Engineer: The target is a DNA-binding MarR family transcriptional regulator from Actinomycetes: MISFGPELVGRTEKTLGALLHRNLVDTGLDEREYVTLRVASTLTSTEDLSDAVFARAHFTEAAELVATLTERGLLSHGRLSPTGSALLDRILSRAAGQSAAIWSGLPDADVATTTRVLNTVLARADAVLSE

The starting antibody Fv, numbered sequentially along each chain, is: VH: EVQLLESGGGLVQPGGSLRLSCAASGFTISNNAMSWVRQAPGKGLEWVSTISKSFGKTYDAESVKGRFTISRDNSKNTLYLQMNSLRAEDTAVYYCAKLDFDPDNPMGGDYFDPWGQGTLVTVSS VL: QSALTQPRSVSGSPGQSVTISCTGTRSDVGNFNYVSWYQQHPGKAPKVIIYDDSKRPSGVPDRFSGSKSGNTASLTISGLQAEDEADYYCSALGSERWLFGGGTKVTVL

Here is the predicted structure of the unmutated complex.
């Protein structure tokens, strides 16, 4: 059992990332491109996509990723295109059974506590990063 | 059994508004992209609007952009089309359709399956 | 004017084959855009008969076949039967919107 802390969070992220790579096989996307499309899917009307990708994913190549995905027709005018949205939905549908196996059935109280704690850690890490 | 049932069509004057509903059964509407497709009398099929599955992104045909709004109510398992500033050229049968794809070929395309029976909208003085 | 070009009508006698073309731009129909085909009998909703250029849904007879070459998709109905008399539409998702062809009326003589 891994104790709560950076190792547990990191191992969890790496393991979920390995599943993501498997689900991206034959999609024509790598992980950074997929994450860029995911950021685009939640972008508010006032946000700039390149800025949001850099802020949320810390990709220094955010502008290049946006340009590449735009040339492929997956983004349009800094937003998710209908083609990009359809591709993203198909990838998420491929992952749906895995997602259910991993995330369903967790006790509500544990999920609520984990949410609060991880958001606290995230906010503190973001504050340190901004110094 | 997967079914789609449209309602809310009728006669409306130019400049008027109408809200169409599409009740889904046999599947969860939030787990699928959904579309409205219309057909003017004696004419072909014309795509109107799509709402995406995962994040509710909406895409509208240029002819209806700014006037029509696709939406869904997941608690009622129902798709809507709010139509404002209606024009005579909006007269058509309006179909609700689910977008589907082959789960064994996620790099394939989406296609419309199933379709509802349609509801007639007539825009006339 | 539709973004995908289909012939207005085709006809054939029972047992013959007819082919319906669907032509678009490279960006709308080419290697990256899958084509689907819909059959519509009078007064009825459309029904998908071909998806992913050439695949048939369960329950669609194997006399219906689809193909795509370059910017043109084709629907072929072999062994033509009276119930095949209907309107047929192709469709593809372009980069900005869903597209339909203008429709083709198949007449069985």
């Amino acid at each position: 059992m891994i104790s709560f802390g950076p190792e547990l969070v990191g191992r969890t992220e790496k393991t979920l990332g390995a599943l993501l790579h498997r689900n991206l096989v034959d999609t024509g996307l790598d992980e950074r491109e997929y994450v860029t499309l995911r950021v685009a899917s939640t972008l508010t009307s006032t946000e700039d996509l390149s800025d949001a990708v850099f802020a949320r994913a810390h990709f220094t190549e955010a502008a290049e990723l946006v340009a590449t995905l735009t040339e492929r027709g997956l983004l349009s005018h800094g937003r998710l295109s209908p083609t990009g949205s359809a591709l993203l939905d198909r990838i998420l549908s491929r992952a749906a059974g895995q997602s259910a196996a991993i995330w369903s059935g967790l006790p509500d109280a544990d999920v609520a506590t984990t949410t609060r704690v991880l958001n606290t850690v995230l906010a503190r890490a973001d504050a340190v990063l901004s110094e | 059994e997967v079914q789609l049932l449209e309602s809310g069509g009728g006669l409306v004057q130019p400049g008027g508004s109408l809200r169409l509903s599409c009740a889904a059964s046999g599947f969860t509407i939030s787990n699928n992209a959904m579309s409205w497709v219309r057909q003017a009398p004696g004419k072909g099929l014309e795509w109107v609007s799509t709402i995406s599955k995962s994040f509710g992104k909406t895409y509208d045909a240029e002819s209806v952009k700014g006037r029509f709004t696709i939406s869904r109510d997941n608690s009622k398992n129902t798709l809507y089309l709010q139509m404002n500033s209606l024009r005579a050229e909006d007269t058509a049968v309006y179909y609700c359709a689910k977008l589907d794809f082959d789960p064994d070929n996620p790099m394939g395309g989406d296609y419309f399956d199933p379709w509802g029976q349609g509801t007639l909208v007539t825009v006339s003085s | 004017q539709s973004a995908l070009t289909q012939p207005r009508s085709v006809s054939g006698s029972p047992g013959q084959s007819v082919t319906i073309s669907c032509t678009g731009t490279r960006s709308d129909v080419g290697n990256f855009n899958y084509v689907s085909w819909y059959q519509q009998h009078p007064g009825k909703a459309p029904k998908v008969i071909i998806y992913d250029d050439s695949k048939r849904p369960s329950g669609v007879p194997d006399r219906f076949s689809g193909s795509k070459s370059g910017n043109t998709a084709s629907l072929t109905i072999s062994g033509l039967q009276a119930e095949d008399e209907a309107d047929y539409y192709c469709s593809a998702l372009g980069s900005e919107r869903w597209l339909f062809g203008g429709g083709t009326k198949v007449t069985v003589l």

Analyst: Every structure and binding effect here is computed rather than measured.

Engineer: What happens to binding with VH K57R and VL L93D?

Analyst: Predicted binding drops sharply. In the parent, VH Lys57 in CDR-H2 hydrogen-bonds to the backbone of target Ser41, and VL Leu93 in CDR-L3 rests against target Pro82 and Thr83. The variant has no reliable pose. Burying aspartate's charge could be costly, but either substitution may be responsible.

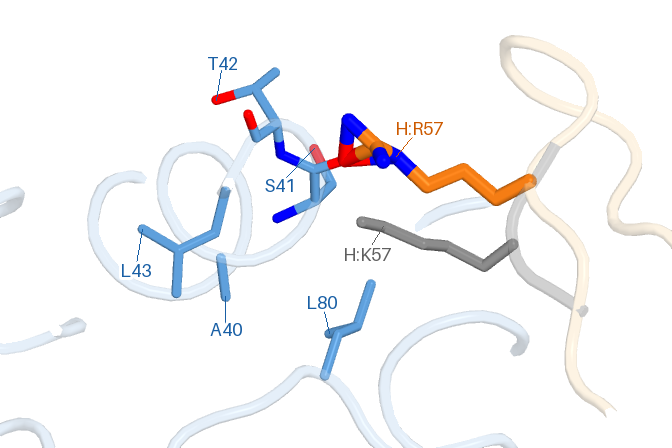
VH K57R, old side chain gray and new orange, with target residues including Ser41 and Leu80 in blue. These views use one predicted model apiece and draw its polar contacts as dashes; the discussion ignores those that don't recur across predictions.

Engineer: Is binding preserved, improved or reduced following VH Y59R and VL S95T?

Analyst: Greatly reduced in the prediction, again without a dependable pose. VH Tyr59 hydrogen-bonds to the backbone of target Leu80 and Ser81 and lies against Ser81, Pro82 and Ser85, whereas VL Ser95 only grazes the target. Flexible, charged arginine may replace that ring poorly.

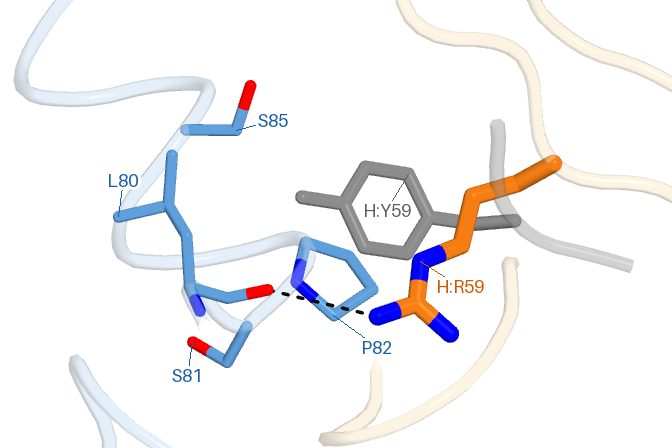
VH Y59R beside target Leu80, Ser81, Pro82 and Ser85.

Engineer: Do VH F55Y and VL S95E improve or worsen binding?

Analyst: They worsen predicted binding considerably, and the pose is uncertain. VH Phe55 nestles among target Ser41, Thr42, Leu88 and Leu92. A hydroxyl may not suit that partly greasy patch, though the new VL charge could also matter.

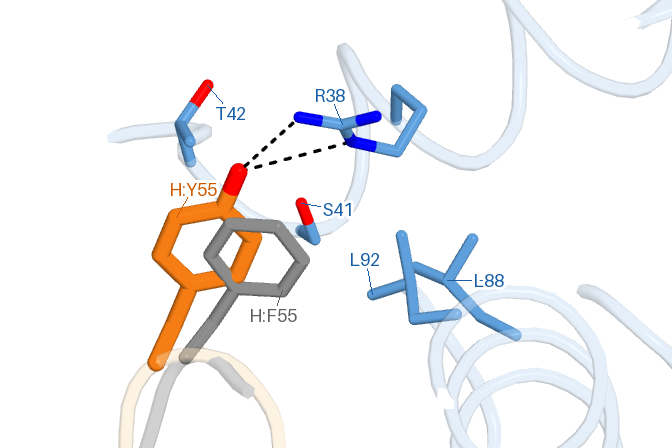
VH F55Y among target Arg38, Ser41, Thr42, Leu88 and Leu92.

Engineer: What's the effect of VL N31K and S95T?

Analyst: Positive, as modelled, so this becomes the parent. The contacts don't explain it: VL position 31 in CDR-L1 has no steady partner either way, VL Thr95 skims the same surface as serine, and VH Pro106 loses contact with target Arg94. Threonine's acceptance here suggests that VH Y59R caused the earlier loss.

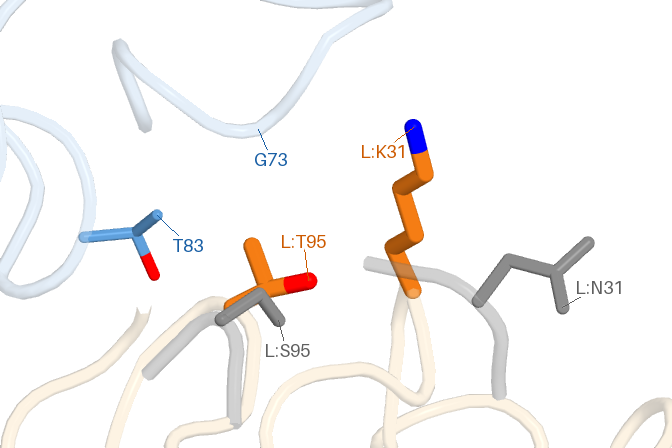
VL S95T and N31K, with target Gly73 and Thr83.

Engineer: Are VH F55M and VL R97S likely to strengthen binding?

Analyst: No, they probably weaken it greatly. In this parent VH Phe55 touches target Arg38, Ser41, Leu88 and Leu92; methionine reaches only Ser41 and Thr42. VL position 97 brushes target Pro82 either way, so lost hydrophobic packing on the leucines is the likelier cause.

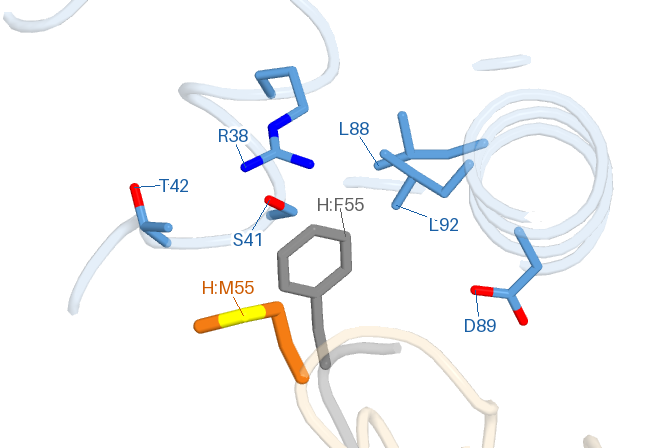
VH F55M near target Ser41, Thr42, Leu88 and Leu92.

Engineer: Sort VH K53A with M107S: stronger binder, weaker binder or no change.

Analyst: Stronger binder, by prediction, and both carry forward. VH Ala53 gives up lysine's hydrogen bond to target Ser93 but keeps its backbone bond to Asp89. In CDR-H3, VH Ser107 trades methionine's packing on target Leu87 and Arg90 for a hydrogen bond to the Asp26 backbone. VH Phe101 and Pro106 gain contacts with target Ser93 and Arg94, respectively, so smaller side chains may let the loops settle.

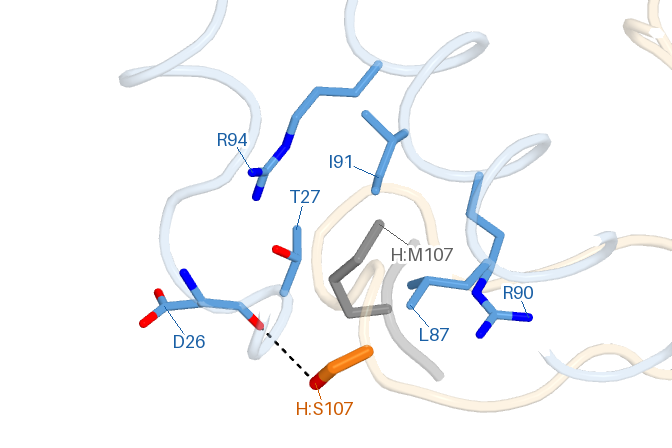
VH M107S near target Asp26, Thr27, Leu87 and Arg90.

Engineer: Suppose I introduce VH A53L and F101T. What happens?

Analyst: Predicted binding falls steeply, leaving no trustworthy pose. VH Ala53 sits against target Asp89, and VH Phe101 against target Arg90 and Ser93. Leucine may crowd the helix, while threonine cannot supply a broad aromatic face.

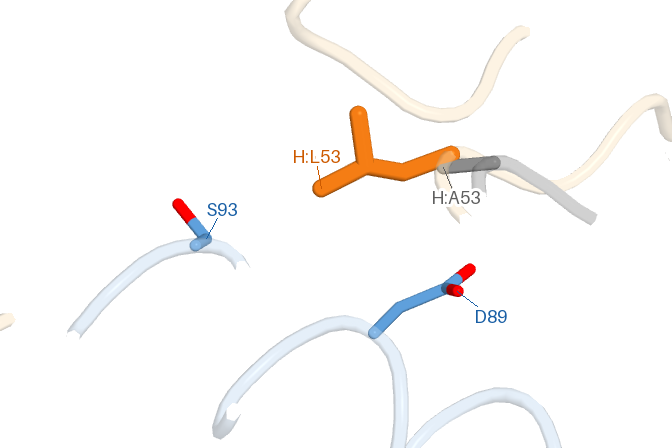
VH A53L beside target Asp89 and Ser93.

Engineer: Do VH A33S and F101G preserve, improve or reduce binding?

Analyst: They reduce it heavily in the model, and the pose is unresolved. VH Ala33 in CDR-H1 hardly reaches target Asp89, whereas glycine removes the whole ring covering Arg90 and Ser93. That points toward VH Phe101 without isolating it.

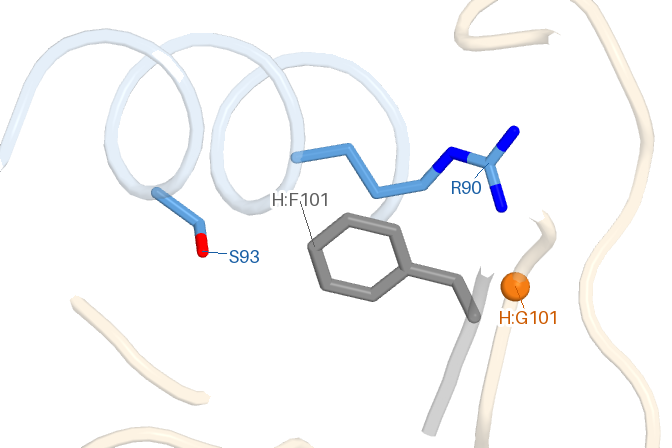
VH F101G beside target Arg90 and Ser93.

Engineer: Can you tell me whether VH K57L and P106L improve or worsen binding?

Analyst: They improve predicted binding and join the parent. VH Leu57 loses the hydrogen bond to target Ser41 and makes only glancing contact. VH Leu106 keeps proline's contacts with target Thr27, Arg90 and Arg94, adds packing on Asp26, Arg90 and Ile91, and forms a backbone bond to Asp26. VH Pro103 and Ser107 gain backbone bonds to target Arg94 and Asp26, respectively. Leucine plausibly bridges the target's loop and helix while offering the backbone NH that proline lacks.

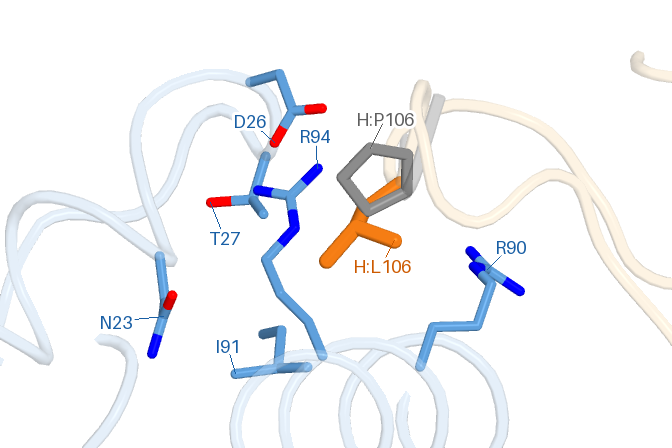
VH P106L among target Asp26, Thr27, Arg90, Ile91 and Arg94.

Engineer: What's the effect of VH A53L and L106P?

Analyst: Strongly negative, as computed. VH Leu53 adds contacts with target Leu92 and Ser93, but VH Pro106 lets go of Asp26 and Ile91, and VH Pro103 loses its bond to Arg94. The extra bulk at VH position 53 apparently cannot compensate and may itself hurt.

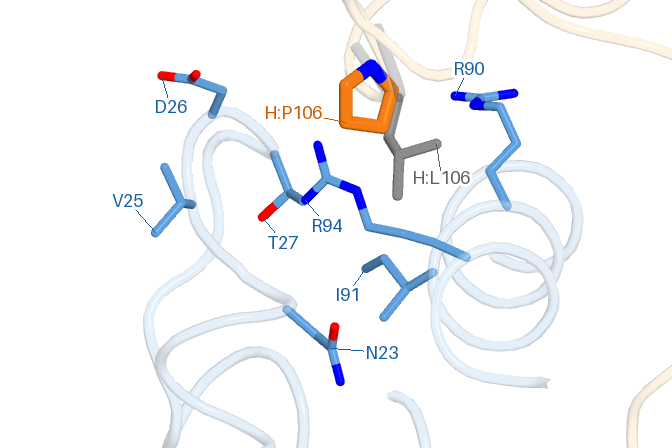
VH L106P near target Asp26, Thr27, Ile91 and Arg94.

Engineer: Is VH D110E with VL G94S likely to strengthen binding?

Analyst: No, it probably weakens it. VH Glu110 keeps aspartate's salt bridge to target Arg90 and adds packing there and on Ala86. VL Ser94 makes a backbone bond to target Thr83, which glycine only brushes, and VL Thr95 gains contact with Gly73. These additions leave the decline unexplained.

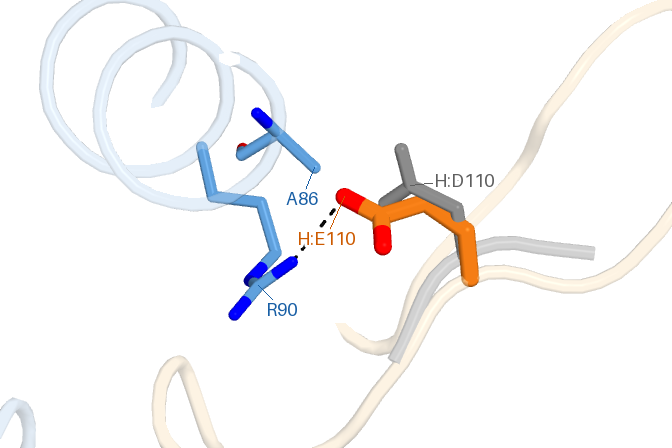
VH D110E beside target Ala86 and Arg90.

Engineer: Which bin for VH S54R with L106P: stronger, weaker or unchanged?

Analyst: Weaker, according to the prediction. VH Arg54 leans on target Leu92 and loses serine's backbone bond to Asp89. With proline, CDR-H3 sheds its Ile91 packing and its backbone bonds to Asp26 and Arg94 on the target. Both losses could contribute.

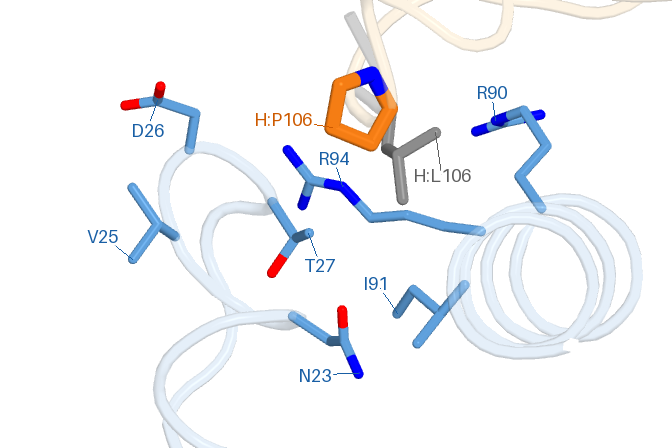
VH L106P with target Asp26, Arg90, Ile91 and Arg94.

Engineer: I'm considering VH G108A and D110Y. How does binding respond?

Analyst: It is predicted to decrease markedly. VH Ala108 retains the backbone bond to target Arg90. VH Tyr110 touches target Ala86 and hydrogen-bonds to Asp89, but being neutral it forfeits the salt bridge. VH Leu106 also loses target Asp26, Thr27 and Ile91, suggesting that added bulk displaces the loop.

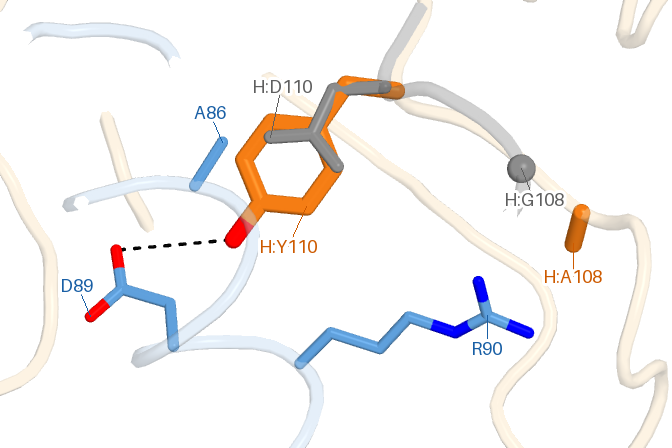
VH D110Y and G108A near target Ala86, Asp89 and Arg90.

Engineer: Is binding preserved, improved or reduced after VH S52N and L106F?

Analyst: Much reduced, the model suggests. VH Asn52 turns faint contacts into a hydrogen bond to target Ser85 and packing on Asp89. VH Phe106 reaches target Leu87, and VH Gly109 bonds to Arg90, but CDR-H3 loses its backbone bonds to Asp26 and Arg94. The ring may be too large, though asparagine could share the blame.

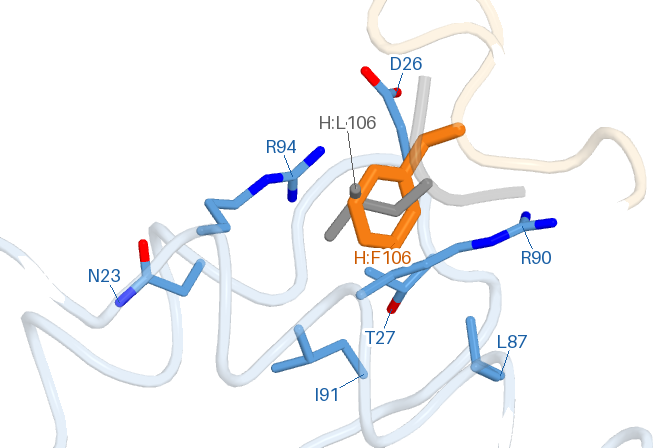
VH L106F among target Asp26, Thr27, Leu87, Ile91 and Arg94.

Engineer: Does VH F101L with VL E96G improve or worsen binding?

Analyst: It worsens predicted binding severely, with no credible pose. Leucine is hydrophobic but lacks the flat face that VH Phe101 presents to target Arg90, and glycine cannot make the side-chain hydrogen bond from VL Glu96 to target Ser76. Either might be decisive.

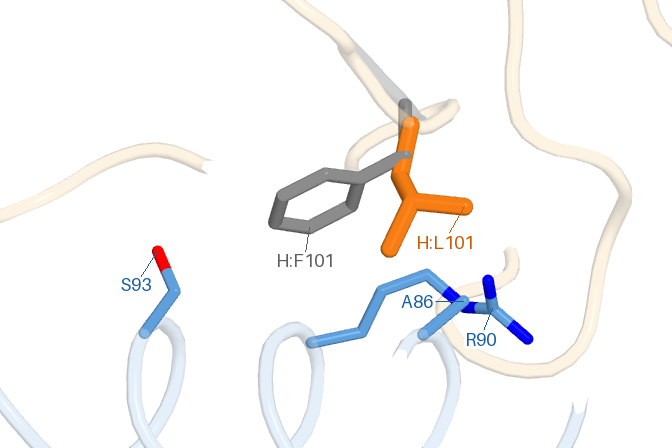
VH F101L laid onto the parent's pose, near target Ala86, Arg90 and Ser93.

Engineer: And the effect of VH S54G with VL E96I?

Analyst: Negative, and by a wide predicted margin. VH Gly54 loses the backbone bond to target Asp89, perhaps through added flexibility. Nonpolar VL Ile96 only skims target Ser76 and Pro82, without glutamate's hydrogen bond.

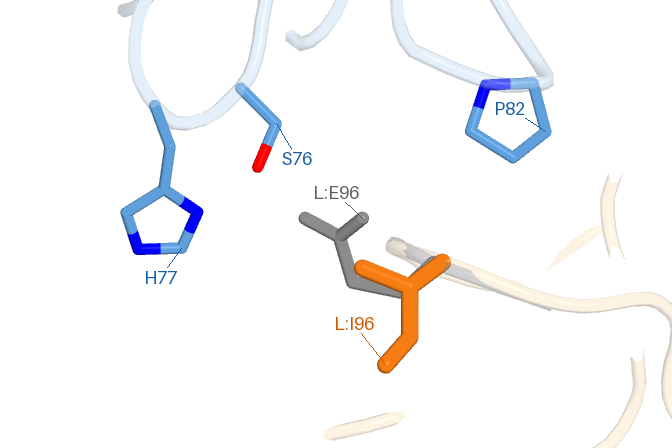
VL E96I near target Ser76, His77 and Pro82.

Engineer: Are VH A53K and L106P likely to strengthen binding?

Analyst: No, they probably weaken it. VH Lys53 regains its hydrogen bond to target Ser93, but with proline CDR-H3 again loses Ile91 packing and backbone bonds to Asp26 and Arg94. The drop is smaller than with VH A53L and L106P, so in this background lysine suits position 53 better than leucine.

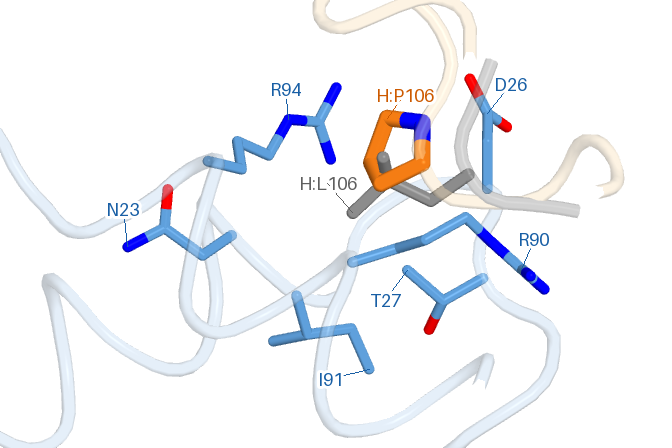
VH L106P beside target Asp26, Thr27, Arg90 and Arg94.

Engineer: Which design is best overall?

Analyst: The parent carrying VH K53A, K57L, P106L and M107S with VL N31K and S95T. It has a confident modelled interface and is predicted to bind far better than the start: VH: EVQLLESGGGLVQPGGSLRLSCAASGFTISNNAMSWVRQAPGKGLEWVSTISASFGLTYDAESVKGRFTISRDNSKNTLYLQMNSLRAEDTAVYYCAKLDFDPDNLSGGDYFDPWGQGTLVTVSS VL: QSALTQPRSVSGSPGQSVTISCTGTRSDVGKFNYVSWYQQHPGKAPKVIIYDDSKRPSGVPDRFSGSKSGNTASLTISGLQAEDEADYYCSALGTERWLFGGGTKVTVL

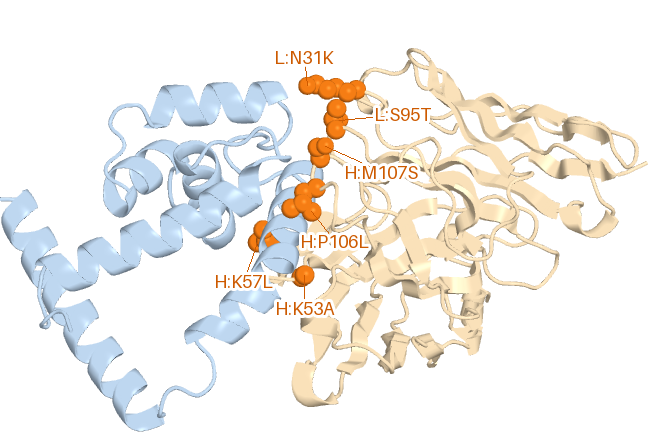
The final complex, target pale blue and binder pale orange, with side chains that differ from the start as orange spheres.

Engineer: What does this target want from a binder?

Analyst: The predictions favor a close fit along the target helix from Pro82 to Arg94, although paired substitutions leave individual credit uncertain. Around target Arg90, they favor an aromatic ring at VH 101, glycine at VH 108 and a short acid at VH 110. Leucine at VH 106 and serine at VH 107 link that helix to the target's Asp26 loop.

In CDR-H2, they favor small VH Ala53 and Ser54 for backbone bonds to target Asp89, VH Phe55 against Leu88 and Leu92, and VH Tyr59 along Leu80 to Ser85. VL Leu93 supplies hydrophobic cover for target Pro82 and Thr83, and VL Glu96 a polar partner for Ser76.

They disfavor replacing those aromatic rings, putting proline or phenylalanine at VH 106, and adding bulk that wins contacts at the expense of backbone hydrogen bonds.